Biochemist: The target is a DUF5063 domain-containing protein from Bacteroidales: MENQLREIVYSRDTIEFVTVAVQYCGYLESFEDVSEAELIDKLTKLLPLLYLKASLVPETDIINEEEEPEITVTEGDYNYISSKLYDVFQNNDAYLEVFLQDMKYSDTPITASVSEDLSDIYQDLKNFITVFERGVTDNMNDALYLCIENFKSYWGQKLVNVLRALHSLKYTIVNDNLDEDLESADTNELW

The starting design is a 65-residue minibinder: MSRRKLTDEELEEMLRFFDDFFSEDPFGLEDFMSEEDKEFIIRLFFRYMGFGPEEFRRYYDAKRR

This is the structural model for those sequences.
Amino acid sequence: MENQLREIVYSRDTIEFVTVAVQYCGYLESFEDVSEAELIDKLTKLLPLLYLKASLVPETDIINEEEEPEITVTEGDYNYISSKLYDVFQNNDAYLEVFLQDMKYSDTPITASVSEDLSDIYQDLKNFITVFERGVTDNMNDALYLCIENFKSYWGQKLVNVLRALHSLKYTIVNDNLDEDLESADTNELW
Amino acid sequence: MSRRKLTDEELEEMLRFFDDFFSEDPFGLEDFMSEEDKEFIIRLFFRYMGFGPEEFRRYYDAKRR
Repeated sequence: MENQLREIVYSRDTIEFVTVAVQYCGYLESFEDVSEAELIDKLTKLLPLLYLKASLVPETDIINEEEEPEITVTEGDYNYISSKLYDVFQNNDAYLEVFLQDMKYSDTPITASVSEDLSDIYQDLKNFITVFERGVTDNMNDALYLCIENFKSYWGQKLVNVLRALHSLKYTIVNDNLDEDLESADTNELW
Repeated sequence: MSRRKLTDEELEEMLRFFDDFFSEDPFGLEDFMSEEDKEFIIRLFFRYMGFGPEEFRRYYDAKRR
């Protein structure tokens, strides 16, 4: 039974998820002097890909119930990421989170933060990657289990919420007065 | 102990596969993976395919050529 669980961490779907998680964390760690538009363009592609790959990871279970996976992201690491993101989004960082029909019992919409949501995802993924990269199969399995449970119960929803906010920023204010009529009969047909 | 051997044909296919895997980057994300990160992902794929460390080292020796 546990040997079947150990095969999950080396499955193709798991490897593809790890690849995207590494890319997400690496991008947030490394970007410098990017425009808001460039950051939004990257994230509106990264976030759907991350969601898809997380959703495809095969179900696993804890091998070492007596131990929790190591947590390695410090408050300083988190604040470095969140501050960089906030500096790009500025006044666009805050958005209203939408609840389903249950909000009919709430008078106040919930304010959320783009930089905090992205950093919360980063924190869970980076903790996961750090343990996973150490190459100890049982620890890799338990880190994967926790990461996917957190995806289901915690940051998967944050991902969807922030993607909605970013989509709005990306497309809501499009005044394309530069779309002049370019007449070219030669390019009007597929050849 | 089950040990899968890497044929010469499989080695050439792996060289092409990883060259394509990391070069097909429509999002421009390859620049955010270190060479250490890429090596780790390649090791995971080798383990997935049933290969071991000797087959991985043979791959990297061929890649450096």

Where do they meet?

Structural biologist: On a largely helical surface. The binder's second helix lies against target Tyr10, Ile15, Val22, Phe132 and Glu133, while the preceding loop reaches target Gln23, Lys42, Lys45, Leu46 and Leu49. All structures and binding outcomes here are computed predictions, not measurements.

Biochemist: Call the best binder at any point the parent sequence. The first design has tyrosine in place of Phe27, which touches target Lys45 and Leu49, and asparagine in place of Phe40, which touches target Phe132 and Glu133. Does that weaken or strengthen the grip?

Structural biologist: It greatly weakens the predicted grip, leaving no reliable binding arrangement. Both mutations add polarity, which may disrupt nonpolar packing.

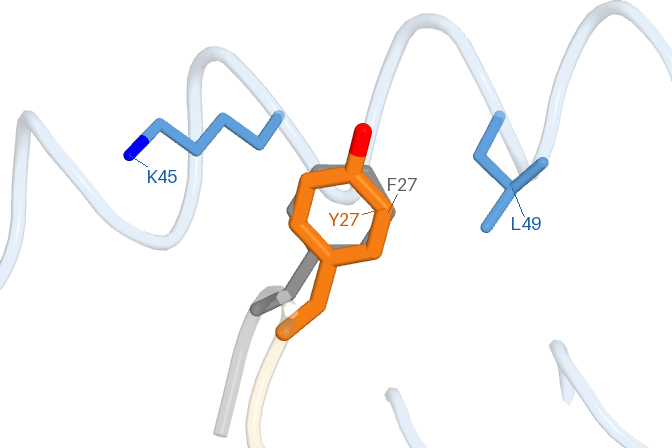
Tyrosine (orange) in place of Phe27 (gray), overlaid on the parent's pose, with target Lys45 and Leu49 (blue). Here and below, any dashes link polar atoms that lie close in one sampled model; the text counts only contacts that most of the models share.

Biochemist: Does glutamine in place of Phe21, which rests on target Thr19, with leucine in place of Phe27 outperform the parent sequence?

Structural biologist: No, they are predicted to perform alike, so the parent stays. Gln21 makes no lasting contact, while Leu27 touches target Lys45 and hydrogen-bonds through its backbone to target Lys42. Binder Arg47 loses its hydrogen bond to target Tyr10. Neither replaced ring seems essential.

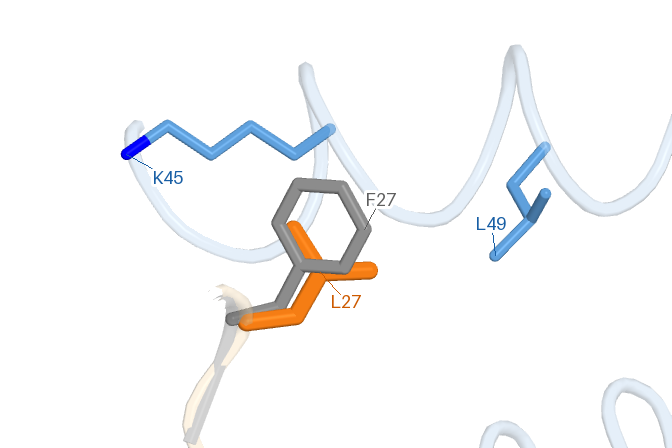
Leucine in place of Phe27, with target Lys45 and Leu49.

Biochemist: Take tyrosine in place of Phe27 with phenylalanine in place of Arg47, which lies against target Tyr10 and hydrogen-bonds to it. Is that tolerated without loss of affinity?

Structural biologist: No, predicted affinity drops. The new tyrosine touches target Leu49 but not Lys45, and Phe47 meets target Tyr10 without the hydrogen bond. Either loss could contribute.

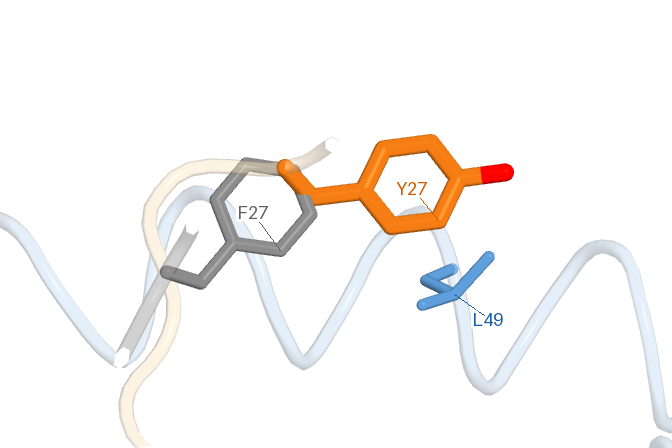
Tyrosine in place of Phe27 near target Leu49, with the parent overlaid on the new pose.

Biochemist: I need a binder at least as good as the parent sequence. Leu29 contacts target Gln23 and Leu46, and Tyr48 contacts target Tyr10, Ser11, Arg12 and Ile15. Does tryptophan in place of Leu29 with leucine in place of Tyr48 clear that bar?

Structural biologist: No, its modelled binding falls short. Trp29 hydrogen-bonds to target Gln23 but trades Leu46 for Thr19, and Leu48 loses target Ser11. The bulky indole may fit poorly, though either mutation could be responsible.

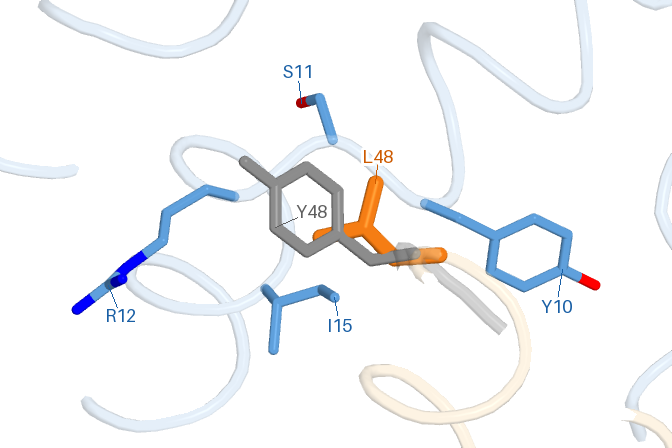
Leucine in place of Tyr48, with target Tyr10, Ser11, Arg12 and Ile15.

Biochemist: Next come tyrosine in place of Phe40 and methionine in place of Leu44, which sits against target Tyr10, Ile15 and Phe132. Is the grip weaker or stronger?

Structural biologist: Much weaker in the prediction, with no dependable placement. Both original residues meet target Phe132, so that patch may have little room for an added hydroxyl or a longer chain.

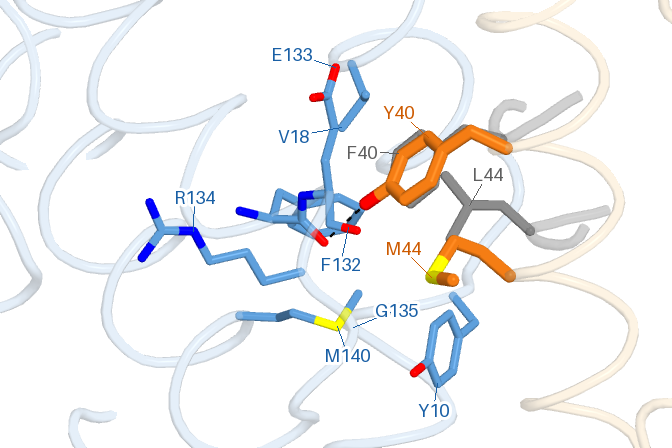
Methionine in place of Leu44 and tyrosine in place of Phe40, near target Tyr10, Phe132 and Glu133.

Biochemist: Does asparagine in place of Phe27 with isoleucine in place of Phe40, changing the contacts with target Leu49 and Phe132, outperform the parent sequence?

Structural biologist: No, it is predicted to underperform badly, and its position is uncertain. Isoleucine is still hydrophobic, so its branching near the backbone may matter, but so may the polar asparagine.

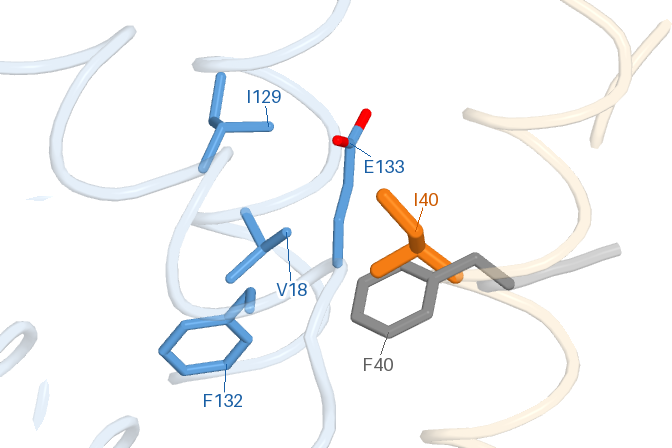
Isoleucine in place of Phe40, with target Val18, Ile129, Phe132 and Glu133.

Biochemist: Is isoleucine in place of Phe40 tolerated alongside asparagine in place of Leu44, its partner on target Phe132?

Structural biologist: No, computed affinity falls sharply, and no trustworthy complex emerges. An amide is costly to bury without hydrogen-bond partners, so asparagine probably suits this greasy patch poorly.

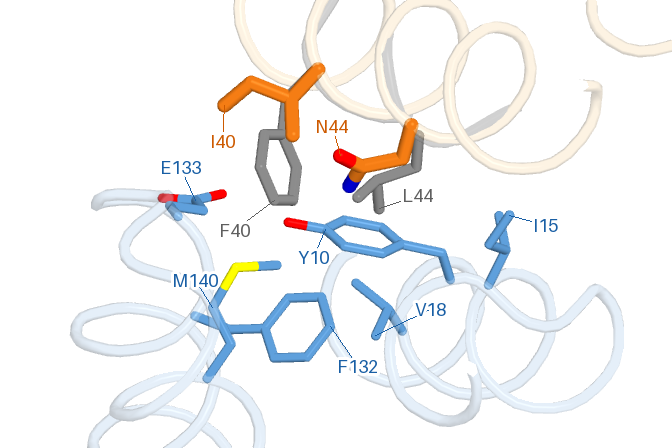
Asparagine in place of Leu44 and isoleucine in place of Phe40, overlaid on the parent's pose near target Tyr10, Ile15 and Phe132.

Biochemist: Consider tyrosine in place of Phe27 with glutamate in place of Phe45, which leans on target Ile15. Does that at least match the parent sequence?

Structural biologist: No, it is predicted to fall short. Glu45 keeps target Ile15 and forms a salt bridge with target Arg12, while the new tyrosine again misses target Lys45. The charge pair apparently cannot offset what the two mutations cost.

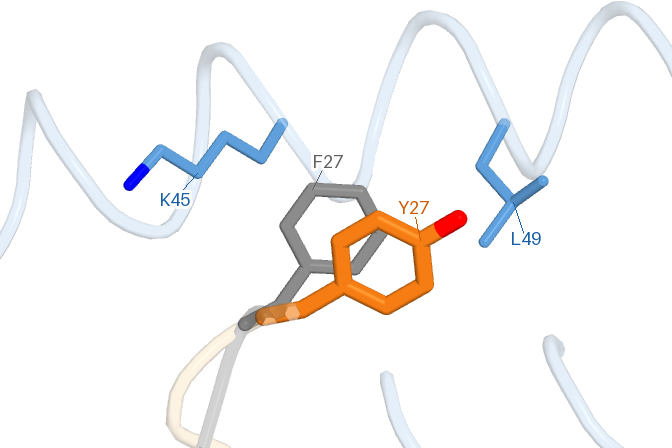
Tyrosine in place of Phe27, with target Lys45 and Leu49.

Biochemist: What happens to the grip with glutamine in place of Phe27, beside target Leu49, and aspartate in place of Phe40, beside target Glu133?

Structural biologist: The modelled grip weakens greatly, and the contacts cannot be trusted. Aspartate removes a ring and might also repel target Glu133.

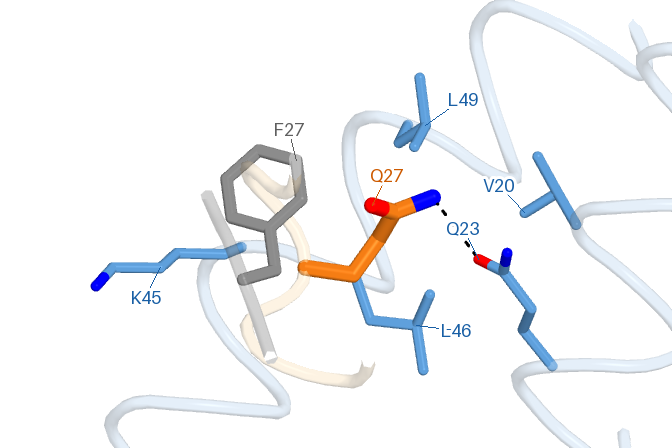
Glutamine in place of Phe27, with target Gln23, Lys45, Leu46 and Leu49.

Biochemist: Does histidine in place of Leu29, the neighbour of target Gln23 and Leu46, with asparagine in place of Phe40 beat the parent sequence?

Structural biologist: No, predicted binding is far poorer, with no convincing fit. Making both the loop and the helix more polar plausibly removes too much hydrophobic contact.

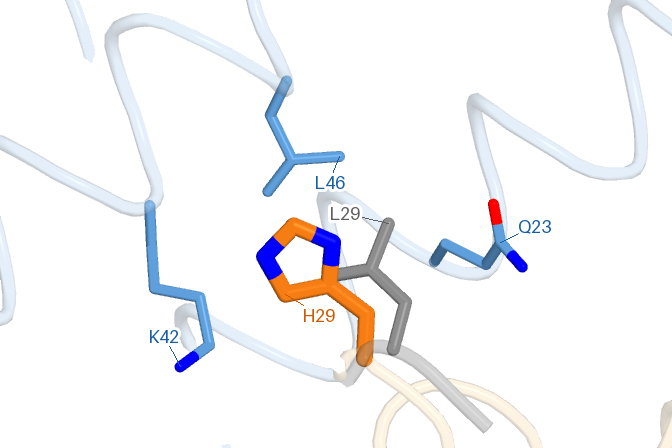
Histidine in place of Leu29, overlaid on the parent's pose, with target Gln23, Lys42 and Leu46.

Biochemist: Is affinity preserved with asparagine in place of Phe40 and aspartate in place of Tyr48, whose contacts include target Arg12?

Structural biologist: No, much of the predicted affinity is lost. Aspartate could in principle pair with that arginine, but the binder's placement is too uncertain to tell. Losing two aromatic surfaces may outweigh any attraction.

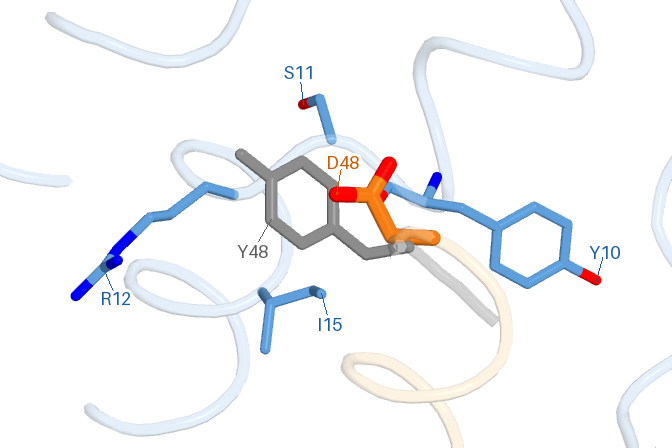
Aspartate in place of Tyr48, overlaid on the parent's pose, with target Tyr10, Arg12 and Ile15.

Biochemist: Now take proline in place of Phe27 and glutamate in place of Arg47, which contact target Leu49 and Tyr10 respectively. Does this design clear the bar?

Structural biologist: No, it is predicted to fall far short, without a well-defined complex. Proline may distort the loop, though its effect cannot be separated from the charge reversal.

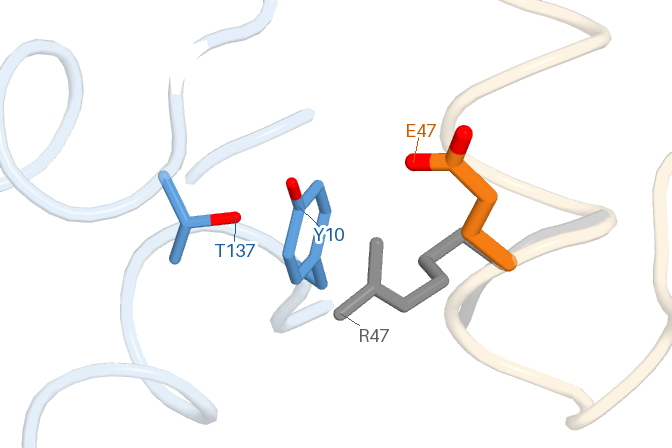
Glutamate in place of Arg47, overlaid on the parent's pose, with target Tyr10 and Thr137.

Biochemist: Does valine in place of Gly28, which only grazes target Lys42, with asparagine in place of Phe40 loosen or tighten the grip?

Structural biologist: It loosens the computed grip severely, leaving no credible arrangement. Valine may restrict the loop, but every design with asparagine at position 40 fares this poorly, which casts suspicion there.

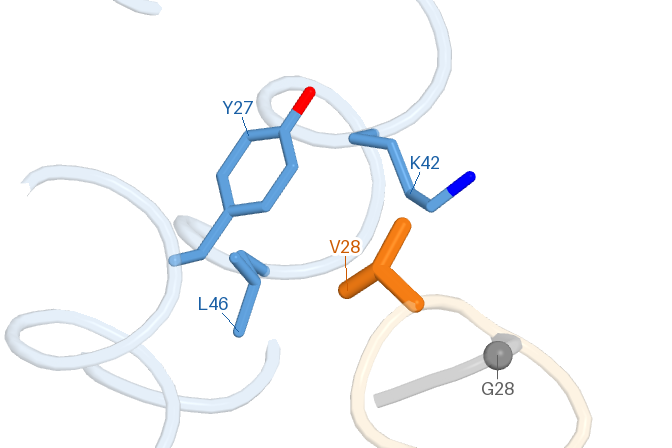
Valine in place of Gly28, overlaid on the parent's pose, with target Tyr27, Lys42 and Leu46.

Biochemist: Next are phenylalanine in place of Leu29, on target Gln23 and Leu46, and arginine in place of Tyr48, on target Tyr10, Ser11, Arg12 and Ile15. Does this outperform the parent sequence?

Structural biologist: Yes, by a large predicted margin, and it becomes the parent sequence. Phe29 keeps leucine's contacts and adds target Lys45 and Leu49. Arg48 lies along target Tyr10, Arg12 and Ile15 and hydrogen-bonds to that tyrosine's backbone. Elsewhere, binder Phe17 gains target Arg12, and binder Phe32 gains target Gln23 and Leu46. Fuller packing and the new bond may both help, but neither mutation is tested alone.

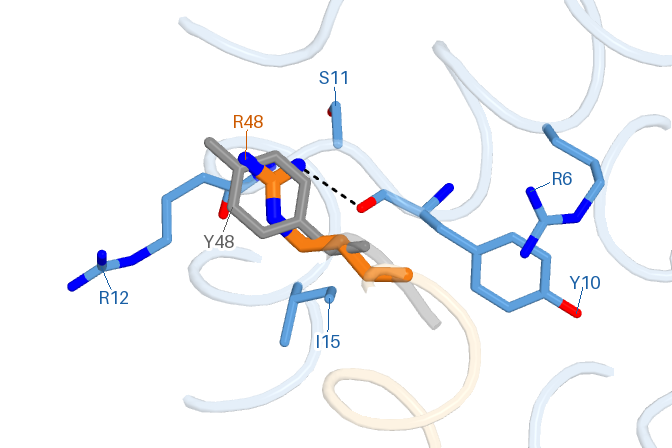
Arginine in place of Tyr48, with target Arg6, Tyr10, Arg12 and Ile15.

Biochemist: Is serine in place of Glu30, which just brushes target Gln23, tolerated together with lysine in place of Glu36, which has no persistent contact?

Structural biologist: Yes, and predicted affinity even improves, so both join the parent sequence. The contacts don't explain it: neither position gains any, and binder Phe32 loses target Gln23. Less negative charge might help, since binder Asp37 lies near target Glu133.

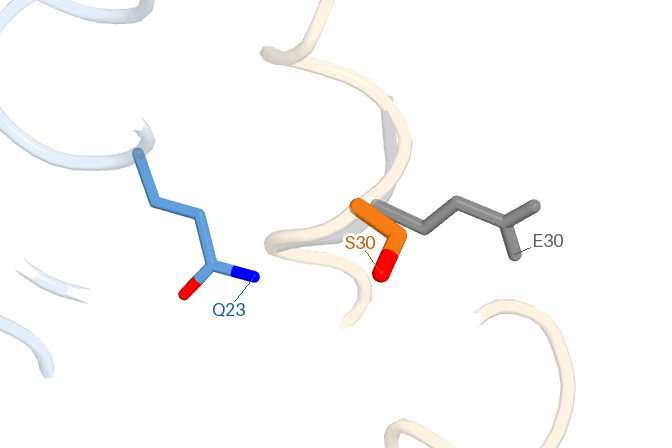
Serine in place of Glu30, with target Gln23.

Biochemist: Binder Phe27 now rests only on target Lys45, while Arg47 hydrogen-bonds to target Arg6, Tyr10 and Gly135. Does glutamine in place of Phe27 with methionine in place of Arg47 meet this parent's standard?

Structural biologist: Yes, it matches it in the prediction, though it is not carried forward. Gln27 only skims target Lys42 and Lys45. Met47 loses the side-chain hydrogen bonds but still lies against target Tyr10, and its backbone still bonds to target Arg6. Those lost bonds appear dispensable.

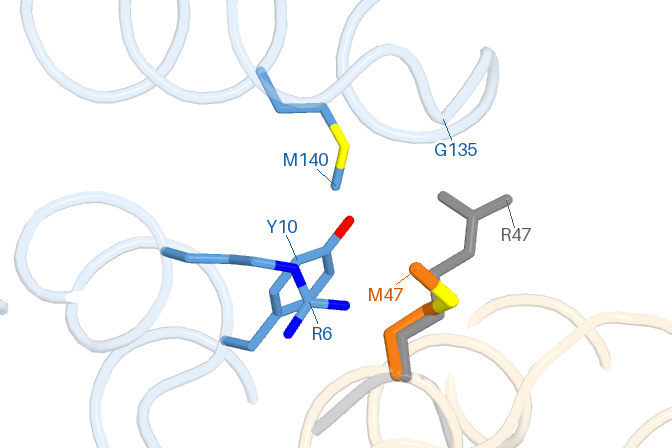
Methionine in place of Arg47, with target Arg6, Tyr10, Gly135 and Met140.

Biochemist: Binder Phe40 now contacts target Val18, Val22, Phe132 and Glu133. Does leucine in place of Phe40 with glutamate in place of Arg47 weaken or strengthen the grip?

Structural biologist: Neither, the modelled grip is essentially unchanged, and the parent stays. Leu40 keeps target Phe132 and Glu133 but loses the valines. Salt bridges form from binder Glu47 to target Arg6 and from binder Lys36 to target Glu133, perhaps compensating for the smaller side chain.

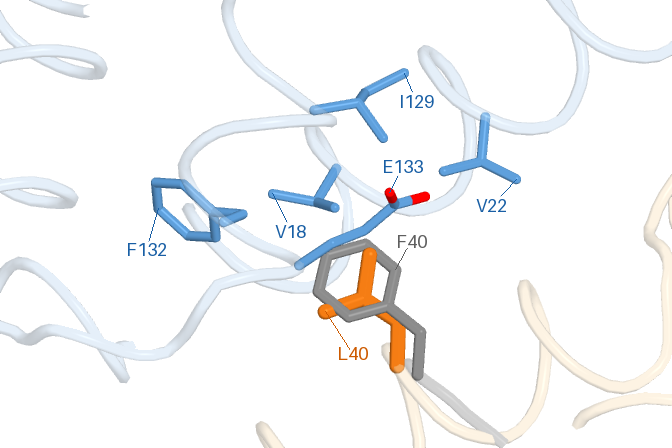
Leucine in place of Phe40, with target Val18, Val22, Phe132 and Glu133.

Biochemist: Does serine in place of Thr7 with glutamine in place of Asp31 outperform the parent sequence? Neither original residue has a stable target contact.

Structural biologist: No, predicted binding is about the same, so neither is kept. The new loop residues also make no lasting contact, which probably explains it.

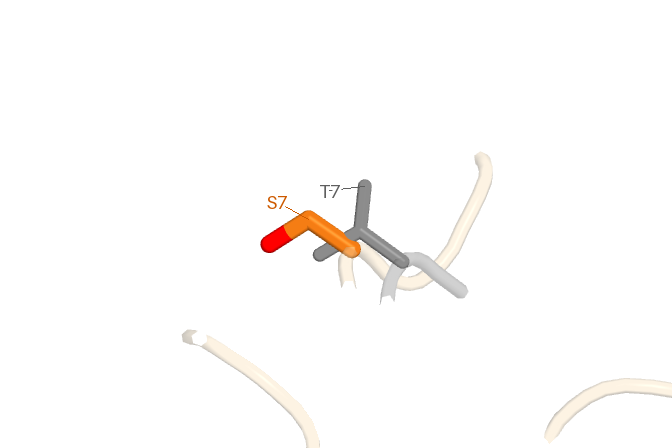
Serine in place of Thr7, with no target residue near enough to draw.

Biochemist: Which design is best overall?

Structural biologist: The one with phenylalanine in place of Leu29, serine in place of Glu30, lysine in place of Glu36 and arginine in place of Tyr48. Its interface is confidently modelled, and it is predicted to bind far better than the start: MSRRKLTDEELEEMLRFFDDFFSEDPFGFSDFMSEKDKEFIIRLFFRRMGFGPEEFRRYYDAKRR

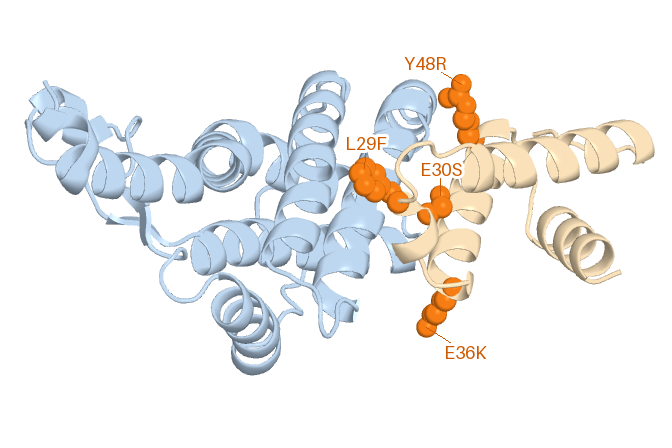
The final complex, with the target pale blue, the binder pale orange and side chains that differ from the start as orange spheres.

Biochemist: What does this target want from a binder?

Structural biologist: The predictions favor hydrophobic packing from both the loop and the second helix, though paired mutations make single assignments tentative. They favor binder Phe29 across target Gln23, Lys45, Leu46 and Leu49, together with binder Arg48 bonding to the backbone of target Tyr10. Around target Phe132 they favor binder Leu44 and Phe40, with leucine at 40 tolerated in one design. Serine at binder position 30 with lysine at 36 is preferred to two glutamates, while positions 27 and 47 accept some variety.

The predictions argue against polar side chains at binder positions 40 and 44. Designs with tyrosine or isoleucine at 40, tyrosine at 27, or tryptophan or histidine at 29 also lose predicted affinity, so shape seems to matter alongside hydrophobicity.